How a two-helix minibinder reads the surface of an ABM domain-containing protein

The residue that gives this site its character is a histidine. It sits at the end of a short helix lined with glycine and alanine, so the surface beside it is shallow and leaves room for a binder's larger side chains. The target is an ABM domain-containing protein from Alphaproteobacteria, and the binder is a 76-residue minibinder that lays two helices across it.

Target sequence: MLDELKVKLKKMEIKMPVLMVRGDVEDFDRWREVFDENAGARTAHGCQRVRRFRSTENPNHLLILFDWDTEENAKAFSASPQLARTQAKAGILPGRETAFFEEF

Starting binder sequence: SPNSPNLTPEDKQLIAEKYAQNMRRLRSLQRQEKFLLGFIAAETDPEIKADMQALLARHRKAMAETIEILKILAAQ

Predicted structure:
Amino acid sequence: MLDELKVKLKKMEIKMPVLMVRGDVEDFDRWREVFDENAGARTAHGCQRVRRFRSTENPNHLLILFDWDTEENAKAFSASPQLARTQAKAGILPGRETAFFEEF
Amino acid sequence: SPNSPNLTPEDKQLIAEKYAQNMRRLRSLQRQEKFLLGFIAAETDPEIKADMQALLARHRKAMAETIEILKILAAQ
């Protein structure tokens, strides 16, 4: 019984998935305002941390890393009508790239 | 039982690490629920509200599972 618990606990080793989003925006200041206003919605969906990067060659090209509690929650937020409504205001251009990573 | 006489120091460390991890998860889920309840209360679009309510059910299931794990770890 204790050994079964230890095996189960080791399988629960929590690695927070990282969602990478890279893309272009019409206006950095407008995007930033909308993004910052959306922090509560991200928290409600399980976002744990955000790191934001701006291309030095194209200041409207952004790279954002989101740490999520689970991949399921990140996918649910990405597909949510709440996010779709917010993104309509943010001026995100077509062709954004997304991918999941795990930190090692 | 906080100390079983059959536990090695390595076992005690693993249990303590998992307890701390699950406490952090519980606090995160509680924070998520608080924000989500506020959004549900203010939301007027029925499709968006229903999506939020489905998320709330998932959060509450995860909270219950996390609490159960914490109870098991505390009994070791």

The histidine is target H45, next to target G40, A41 and A44. To one side, target L5, L9 and M12 form a greasy strip edged with charge from target K6, K8 and E13. To the other, target P81, Q82 and R85 make a mixed patch, and target D69 adds a negative charge near the middle. In the starting design, binder F35, L36 and F39 on helix 1 cover the alanines, L55 on helix 2 touches target H45, and I48 on helix 2 covers the proline patch.

Structures and binding effects alike are computed predictions here, not measurements, and whether any of these designs really binds is unknown. Each variant below is compared with the parent sequence, meaning the best design up to that point.

1. From what the model says, K18N/Q32E/F39V/I48E likely diminishes binding, and by a wide margin. In the parent sequence, K18 lay against target L9, Q32 hydrogen-bonded to target D69, F39 covered target G40, A41 and A44, and I48 sat on target P81, Q82 and R85. The model could not settle on a placement for the variant, so there are no new contacts to read. One likely factor is Q32E, which brings a negative charge toward the negative target D69, but four mutations came together and none can be singled out. The parent sequence stayed as it was.

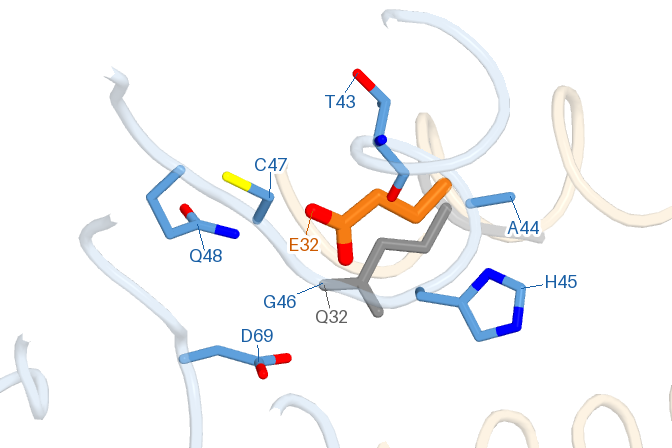
Close-up of Q32E laid onto the earlier design's pose, near target T43, A44, H45, G46, C47, Q48 and D69, with the old side chain in gray, the new one in orange and the target's residues in blue. Here and below, any dashes link polar atoms that lie close in one sampled model; only those that persist from model to model count as bonds in the text.

2. The L14Y/K18L/M52N/H59V variant's engagement with the target likely intensified, a plain predicted gain. On helix 1, L14 had touched target K6; Y14 instead lay against target L9 and E13 and hydrogen-bonded to E13. L18 kept the contact with target L9 and added one with E13. On helix 2, N52 replaced a methionine's contact with target Q82 by a hydrogen bond, while V59 lost the bond H59 had made to the backbone of target A44. Nonpolar L18 probably suits target L9 better than lysine did, though the gain belongs to the set. All four mutations were carried forward into the new parent sequence.

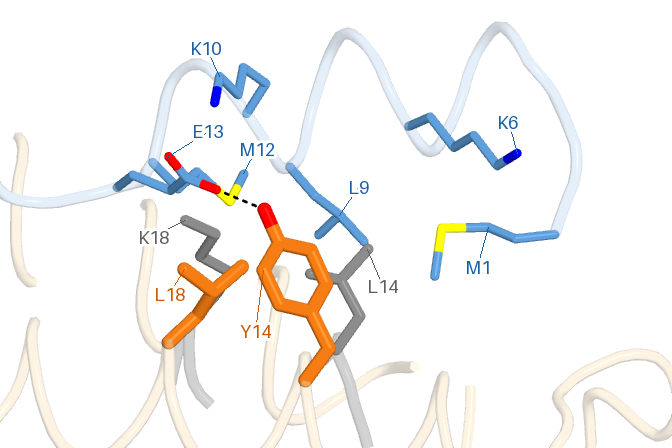
Close-up of L14Y and K18L, near target M1, K6, L9, K10, M12 and E13.

3. The L7V/L18R/D51T/L55K variant probably bound far less strongly. R18 still touched target L9 but gave up target E13, and Y14 lost its hydrogen bond to that same glutamate. On helix 2, T51 made only slight contact with target P81, where D51 had rested firmly. K55 stayed against target H45 and gained a hydrogen bond to target N73. V7, in the leading loop, touched nothing steadily, but L7 had done little more. A plausible reason is that L55K put a charge where a nonpolar side chain had met the histidine. The parent sequence was kept.

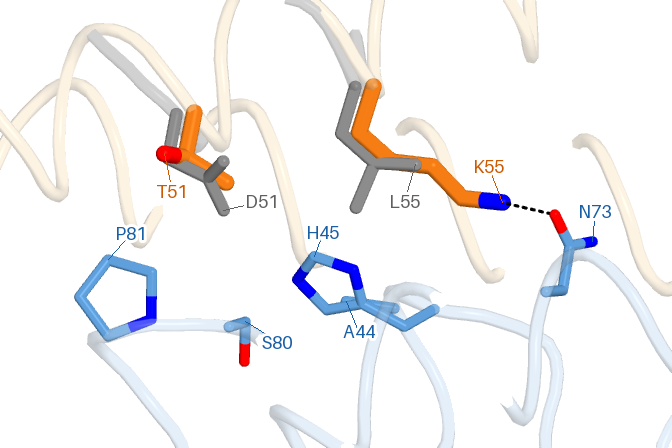
Close-up of L55K and D51T, near target A44, H45, N73, S80 and P81.

4. The predicted affinity of the L18K/R25Q/Q32D variant, set against the parent sequence, came out far behind. All three positions are on helix 1. L18 had covered target L9 and E13, R25 had lain along target I14, and Q32 had rested on target A44 and G46. The model found no placement it could trust, so what the new side chains do is unknown. Q32D again points a negative charge toward target D69, which may be part of the trouble; L18K also restores the starting design's lysine. The parent sequence was unchanged.

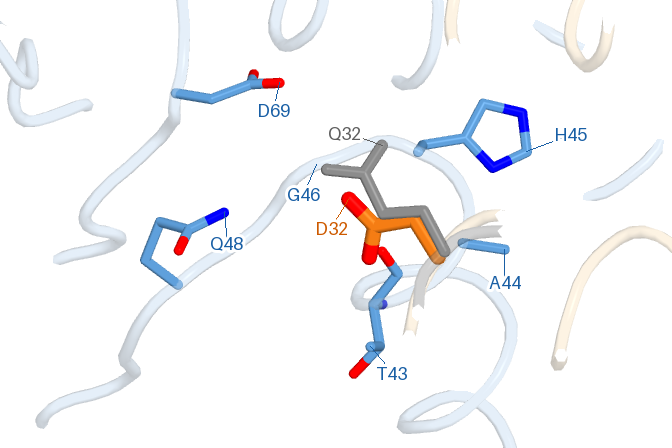
Close-up of Q32D laid onto the earlier design's pose, near target T43, A44, H45, G46, Q48 and D69.

5. After E43K/I48T/R58A/I69M, the predicted affinity for the target was lower, a plain loss rather than a collapse. In the loop between the helices, E43 had formed a salt bridge with target R85; K43, now positive like the arginine, made no steady contact. At the start of helix 2, T48 kept only a slight touch on target R85 and left target P81 and Q82. M69 held on to target M12, and position 58 touched nothing before or after. The likeliest reason is weakened cover over the proline patch, though the losses at 43 and 48 cannot be separated. The parent sequence stayed.

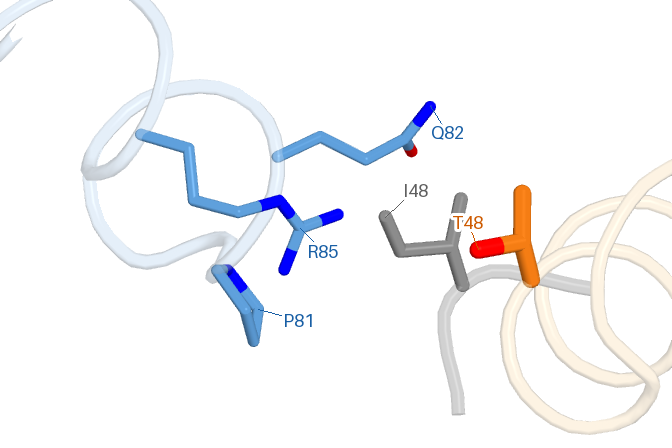
Close-up of I48T, near target P81, Q82 and R85.

6. From what the model says, S28G/Q32R/L55F likely had no real effect on binding. G28 has no side chain to replace the hydrogen bond S28 had made to target Q48. R32, however, formed a salt bridge with target D69 and hydrogen-bonded to the backbone of target A44. F55 spread from target H45 onto N73, A76 and F77. The binder also shifted its pose, and Y14 lost its contacts with target L9 and its bond to E13. Gains and losses may simply have offset each other. Nothing was carried forward.

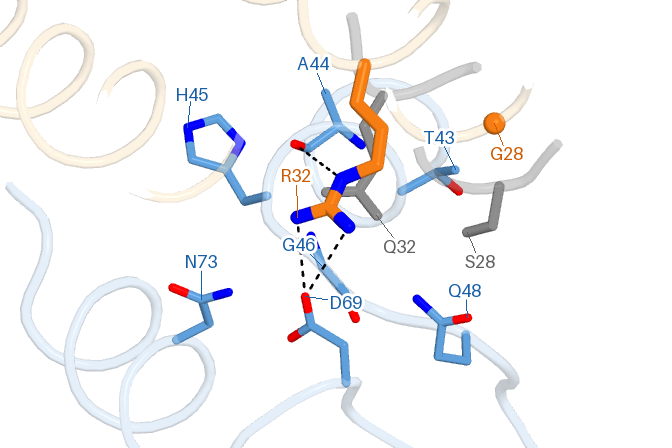
Close-up of Q32R and S28G, near target T43, A44, H45, G46, Q48, D69 and N73.

7. The D11E/F35L/D45N/I48M variant's engagement with the target likely remained steady. E11 stayed on target M1 and added a hydrogen bond to its backbone. L35 still covered target T43 and A44 but no longer reached G40. M48 kept only target Q82, and the salt bridge between E43 and target R85 disappeared although E43 itself was untouched. N45, in the loop, made no steady contact. Leucine and methionine are both nonpolar and fairly large, which may be why these swaps were tolerated. The parent sequence did not change.

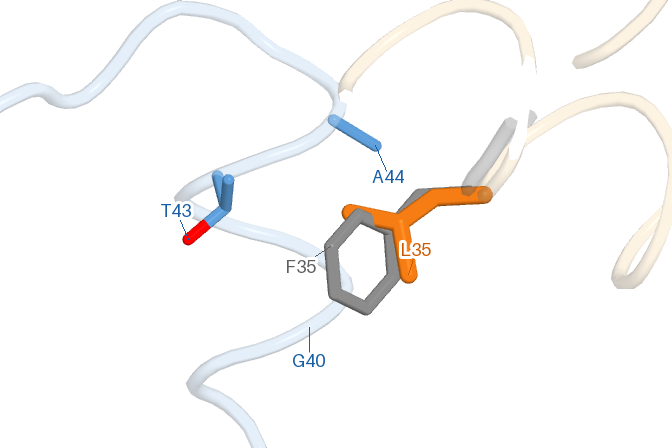
Close-up of F35L, near target G40, T43 and A44.

8. The L18F/N22H/E47R variant probably bound about as strongly as the parent sequence. F18 lay against the same target L9 and E13 as L18 had. H22 kept both the hydrogen bond to the backbone of target M12 and the contact with I14, and R47, at the start of helix 2, stayed on target P81. Elsewhere, Y14 lost its contacts with target E13 and I15 came off target L9. Phenylalanine is as nonpolar as leucine, so its fit beside target L9 is no surprise. The parent sequence was retained.

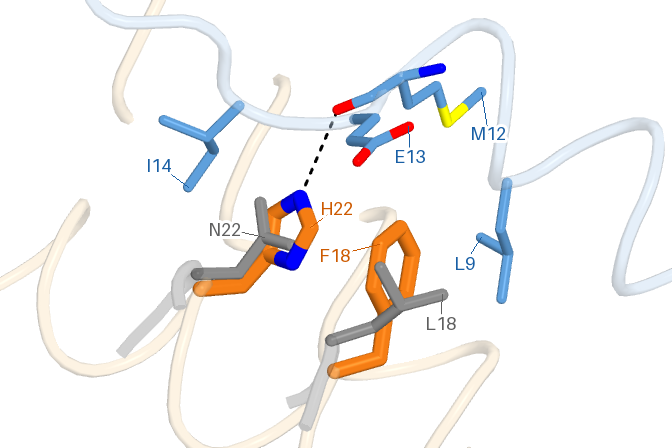
Close-up of L18F and N22H, near target L9, M12, E13 and I14.

9. The predicted affinity of the S28L/Q32H/L55Q variant, set against the parent sequence, came out far behind, even though new contacts formed. L28 touched target Q48 without the former hydrogen bond, while H32 gained one to that glutamine. Q55 stayed on target H45, bonding to its backbone and to N73. F35 came away from target G40, and N52 lost its bond to Q82. Exchanging nonpolar L55 for a polar side chain may have cost more than the new hydrogen bonds returned, but the contacts do not account for so large a drop. The parent sequence stood.

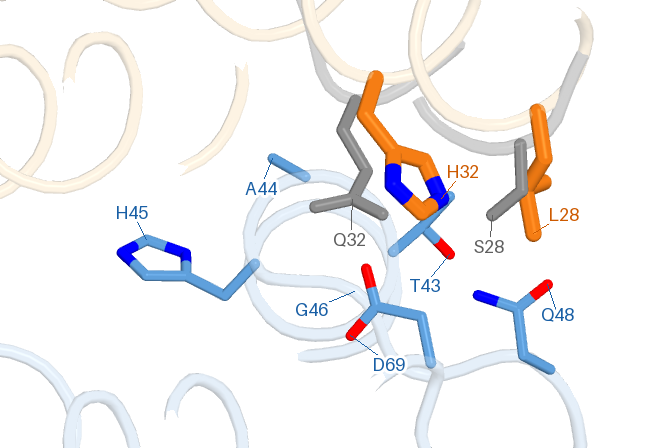
Close-up of Q32H and S28L, near target T43, A44, H45, G46, Q48 and D69.

10. After Q21Y/Q32D/I48E, the predicted affinity for the target was far lower. Q21 on helix 1 had touched target I14 and hydrogen-bonded to its backbone, Q32 had rested on target A44 and G46, and I48 had covered target P81, Q82 and R85. Again no trustworthy placement emerged. E48 could in principle pair with target R85, but it gives up the nonpolar cover that isoleucine offered the proline, and that may matter more. The three effects cannot be untangled, and the parent sequence was kept.

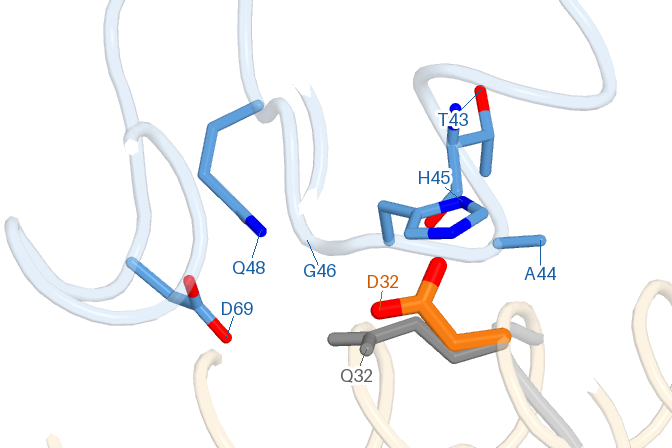
Close-up of Q32D laid onto the earlier design's pose, near target T43, A44, H45, G46, Q48 and D69.

11. From what the model says, F35A/R58Y/Q76F likely diminished binding by a wide margin. A35 touched only target A44, where F35 had also covered G40 and T43. Nearby, R31 came off target T43, and the salt bridge from E43 to target R85 was lost. Y58 grazed target N73, and F76, at the tail, rested more firmly on target L5. The likely reason is that alanine is too small to cover this shallow surface, though it did not come alone. The parent sequence remained.

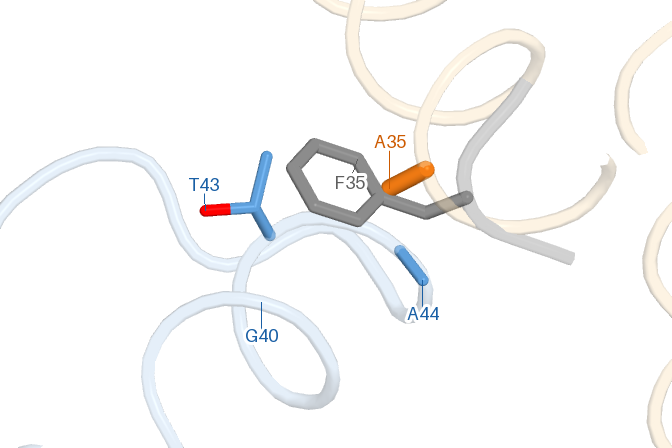
Close-up of F35A, near target G40, T43 and A44.

12. The D11E/S28T/Q32N/E47I variant's engagement with the target likely faded badly. E11 lost its steady hold on target M1, T28 made only slight contact with target Q48 in place of the hydrogen bond, and N32 moved from target G46 to T43 while staying on A44. I47 still met target P81. Q21 lost its bond to the backbone of target I14, and I72 came off K8. These are small losses, and they do not clearly explain a drop this large. The parent sequence was unchanged.

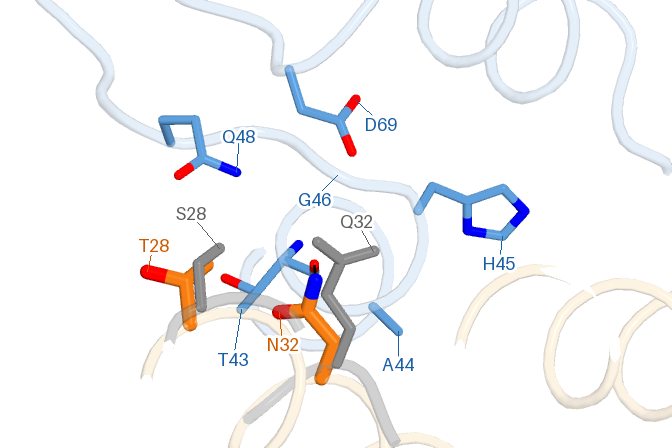
Close-up of Q32N and S28T, near target T43, A44, H45, G46, Q48 and D69.

13. The D11Y/Q32N/L55M/Q76V variant probably bound about as strongly as the parent sequence. Y11 left target M1 for K6 and L9. N32 stayed on target A44 and hydrogen-bonded to the backbone of T43. M55 kept target H45 and reached N73, and V76 settled on target L5. Against that, S28 lost its bond to target Q48, and Q21 and N22 loosened around target I14. Methionine keeps position 55 nonpolar, which may have helped hold things level. Nothing was carried forward.

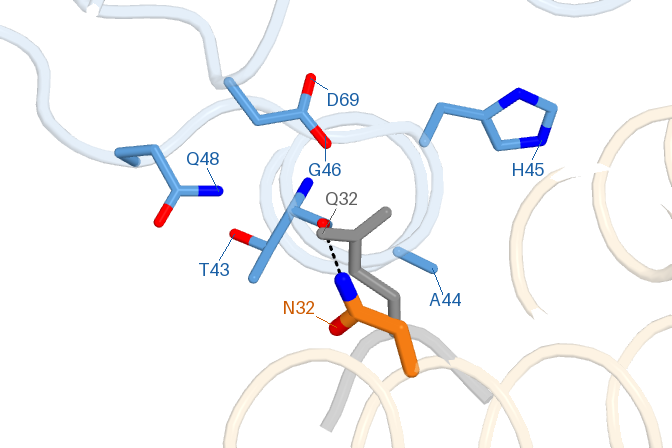
Close-up of Q32N, near target T43, A44, H45, G46, Q48 and D69.

14. The predicted affinity of the D11R/S28E/F39I/D51E variant, set against the parent sequence, came out far behind. D11 had touched target M1, S28 had bonded to target Q48, F39 had covered target G40, A41 and A44, and D51 had rested on target P81. The model gave no dependable placement for the variant. F39I removes an aromatic ring from the middle of the interface, a plausible contributor, but the other three mutations may share the blame. The parent sequence stayed.

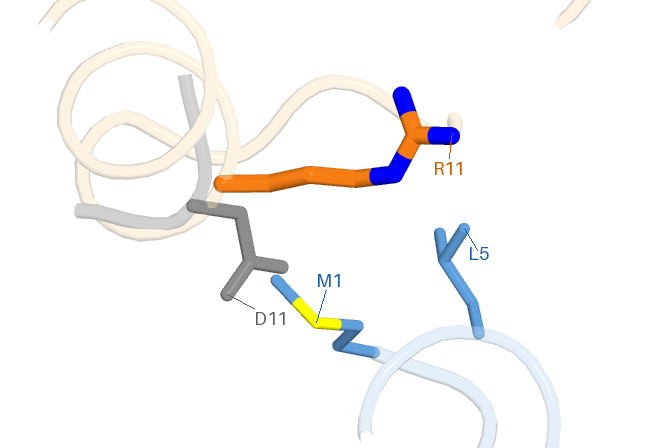
Close-up of D11R laid onto the earlier design's pose, near target M1 and L5.

15. After L18W/E43Q/I69L, the predicted affinity for the target was far lower. W18 kept target L9 and E13 and added M12, and L69 kept M12 and added L9, so this end gained contact. Y14, however, left target E13 for K6. Q43, being uncharged, could not keep the salt bridge with target R85. That loss may have contributed, but the contacts do not explain the size of the fall. The parent sequence was kept.

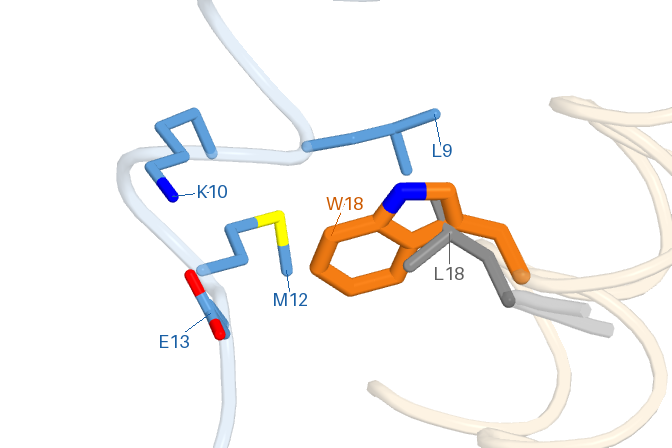
Close-up of L18W, near target L9, K10, M12 and E13.

16. From what the model says, Q32H/I48T/I72T likely diminished binding by a wide margin. H32 gained a good deal, touching target A44, H45, G46 and N73, with hydrogen bonds to N73 and to the backbone of A44 and H45. T48 lost all steady contact with the proline patch, E47 came off target P81, and the salt bridge from E43 to R85 went too. T72, near the end of helix 2, kept target M12 but lost K8. Threonine is smaller and more polar than isoleucine, which probably left the patch poorly covered. The parent sequence stayed.

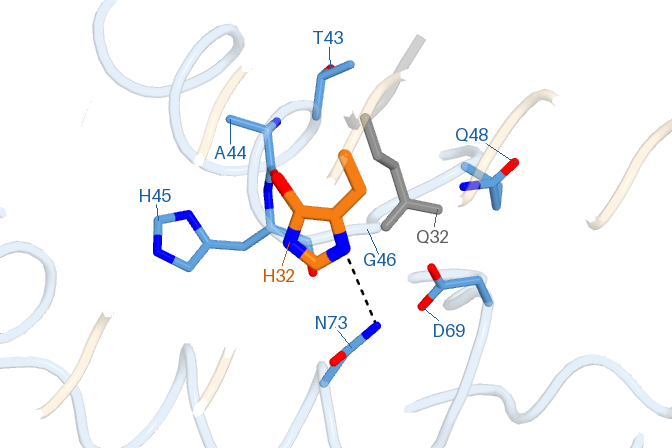
Close-up of Q32H, near target T43, A44, H45, G46, Q48, D69 and N73.

17. The F35L/D51S/I72E variant's engagement with the target likely intensified, again a plain predicted gain. L35 kept target T43 and A44 and gave up G40. S51 stayed on target P81 without the aspartate's charge. E72 remained against target K8 and M12 and formed a salt bridge with K8. Q21 lost its bond to the backbone of target I14. The opposite charges of E72 and target K8 offer the clearest reason, though no variant tested I72E alone. All three mutations were carried forward.

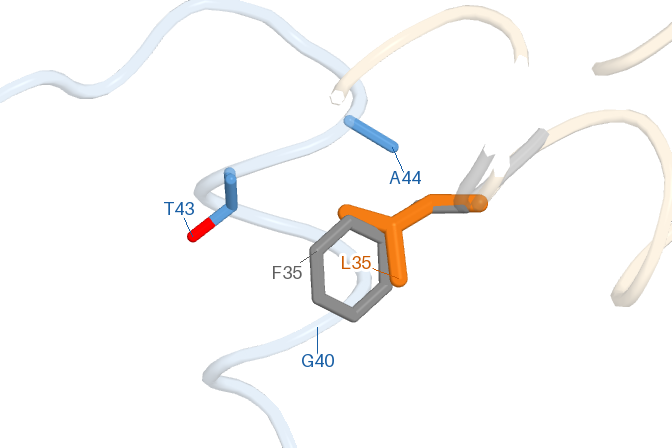
Close-up of F35L, near target G40, T43 and A44.

That last variant is the overall best, and it is predicted to bind far more strongly than the starting design. It carries L14Y, K18L, F35L, D51S, M52N, H59V and I72E.

Final binder sequence: SPNSPNLTPEDKQYIAELYAQNMRRLRSLQRQEKLLLGFIAAETDPEIKASNQALLARVRKAMAETIEILKELAAQ

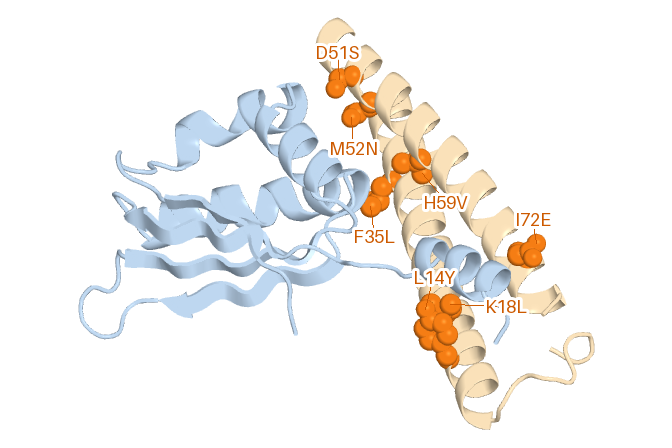
The whole final complex, with the target in pale blue, the binder in pale orange, and the side chains that differ from the start as orange spheres.

What does this target want from a binder? The predictions favor nonpolar cover at both ends. Beside target L9 and E13, position 18 did well as leucine and held level as phenylalanine; the variants with asparagine, lysine, arginine or tryptophan there all fell far behind, always with other mutations present. Over target P81, Q82 and R85, position 48 is best kept as isoleucine, with methionine tolerated; glutamate and threonine appeared only in losing variants. Against target H45, position 55 accepted leucine, phenylalanine or methionine, but not, it seems, lysine or glutamine.

Over the alanines, position 35 needs some bulk: phenylalanine or leucine, not alanine. F39 is worth leaving alone, since both variants that replaced it lost their placement. Near target D69, avoid an acid at position 32. Glutamine is the safe choice, arginine held level, asparagine gave mixed results, and histidine made more contacts without a predicted benefit.

Charge seems most useful at the rim. E72 facing target K8 is the best example. E43 facing target R85 is worth keeping, although one variant held level without that salt bridge. More broadly, extra contacts or hydrogen bonds did not guarantee a better prediction. Because every variant changed several residues at once, these lessons are leanings, and single mutations would be the way to test them.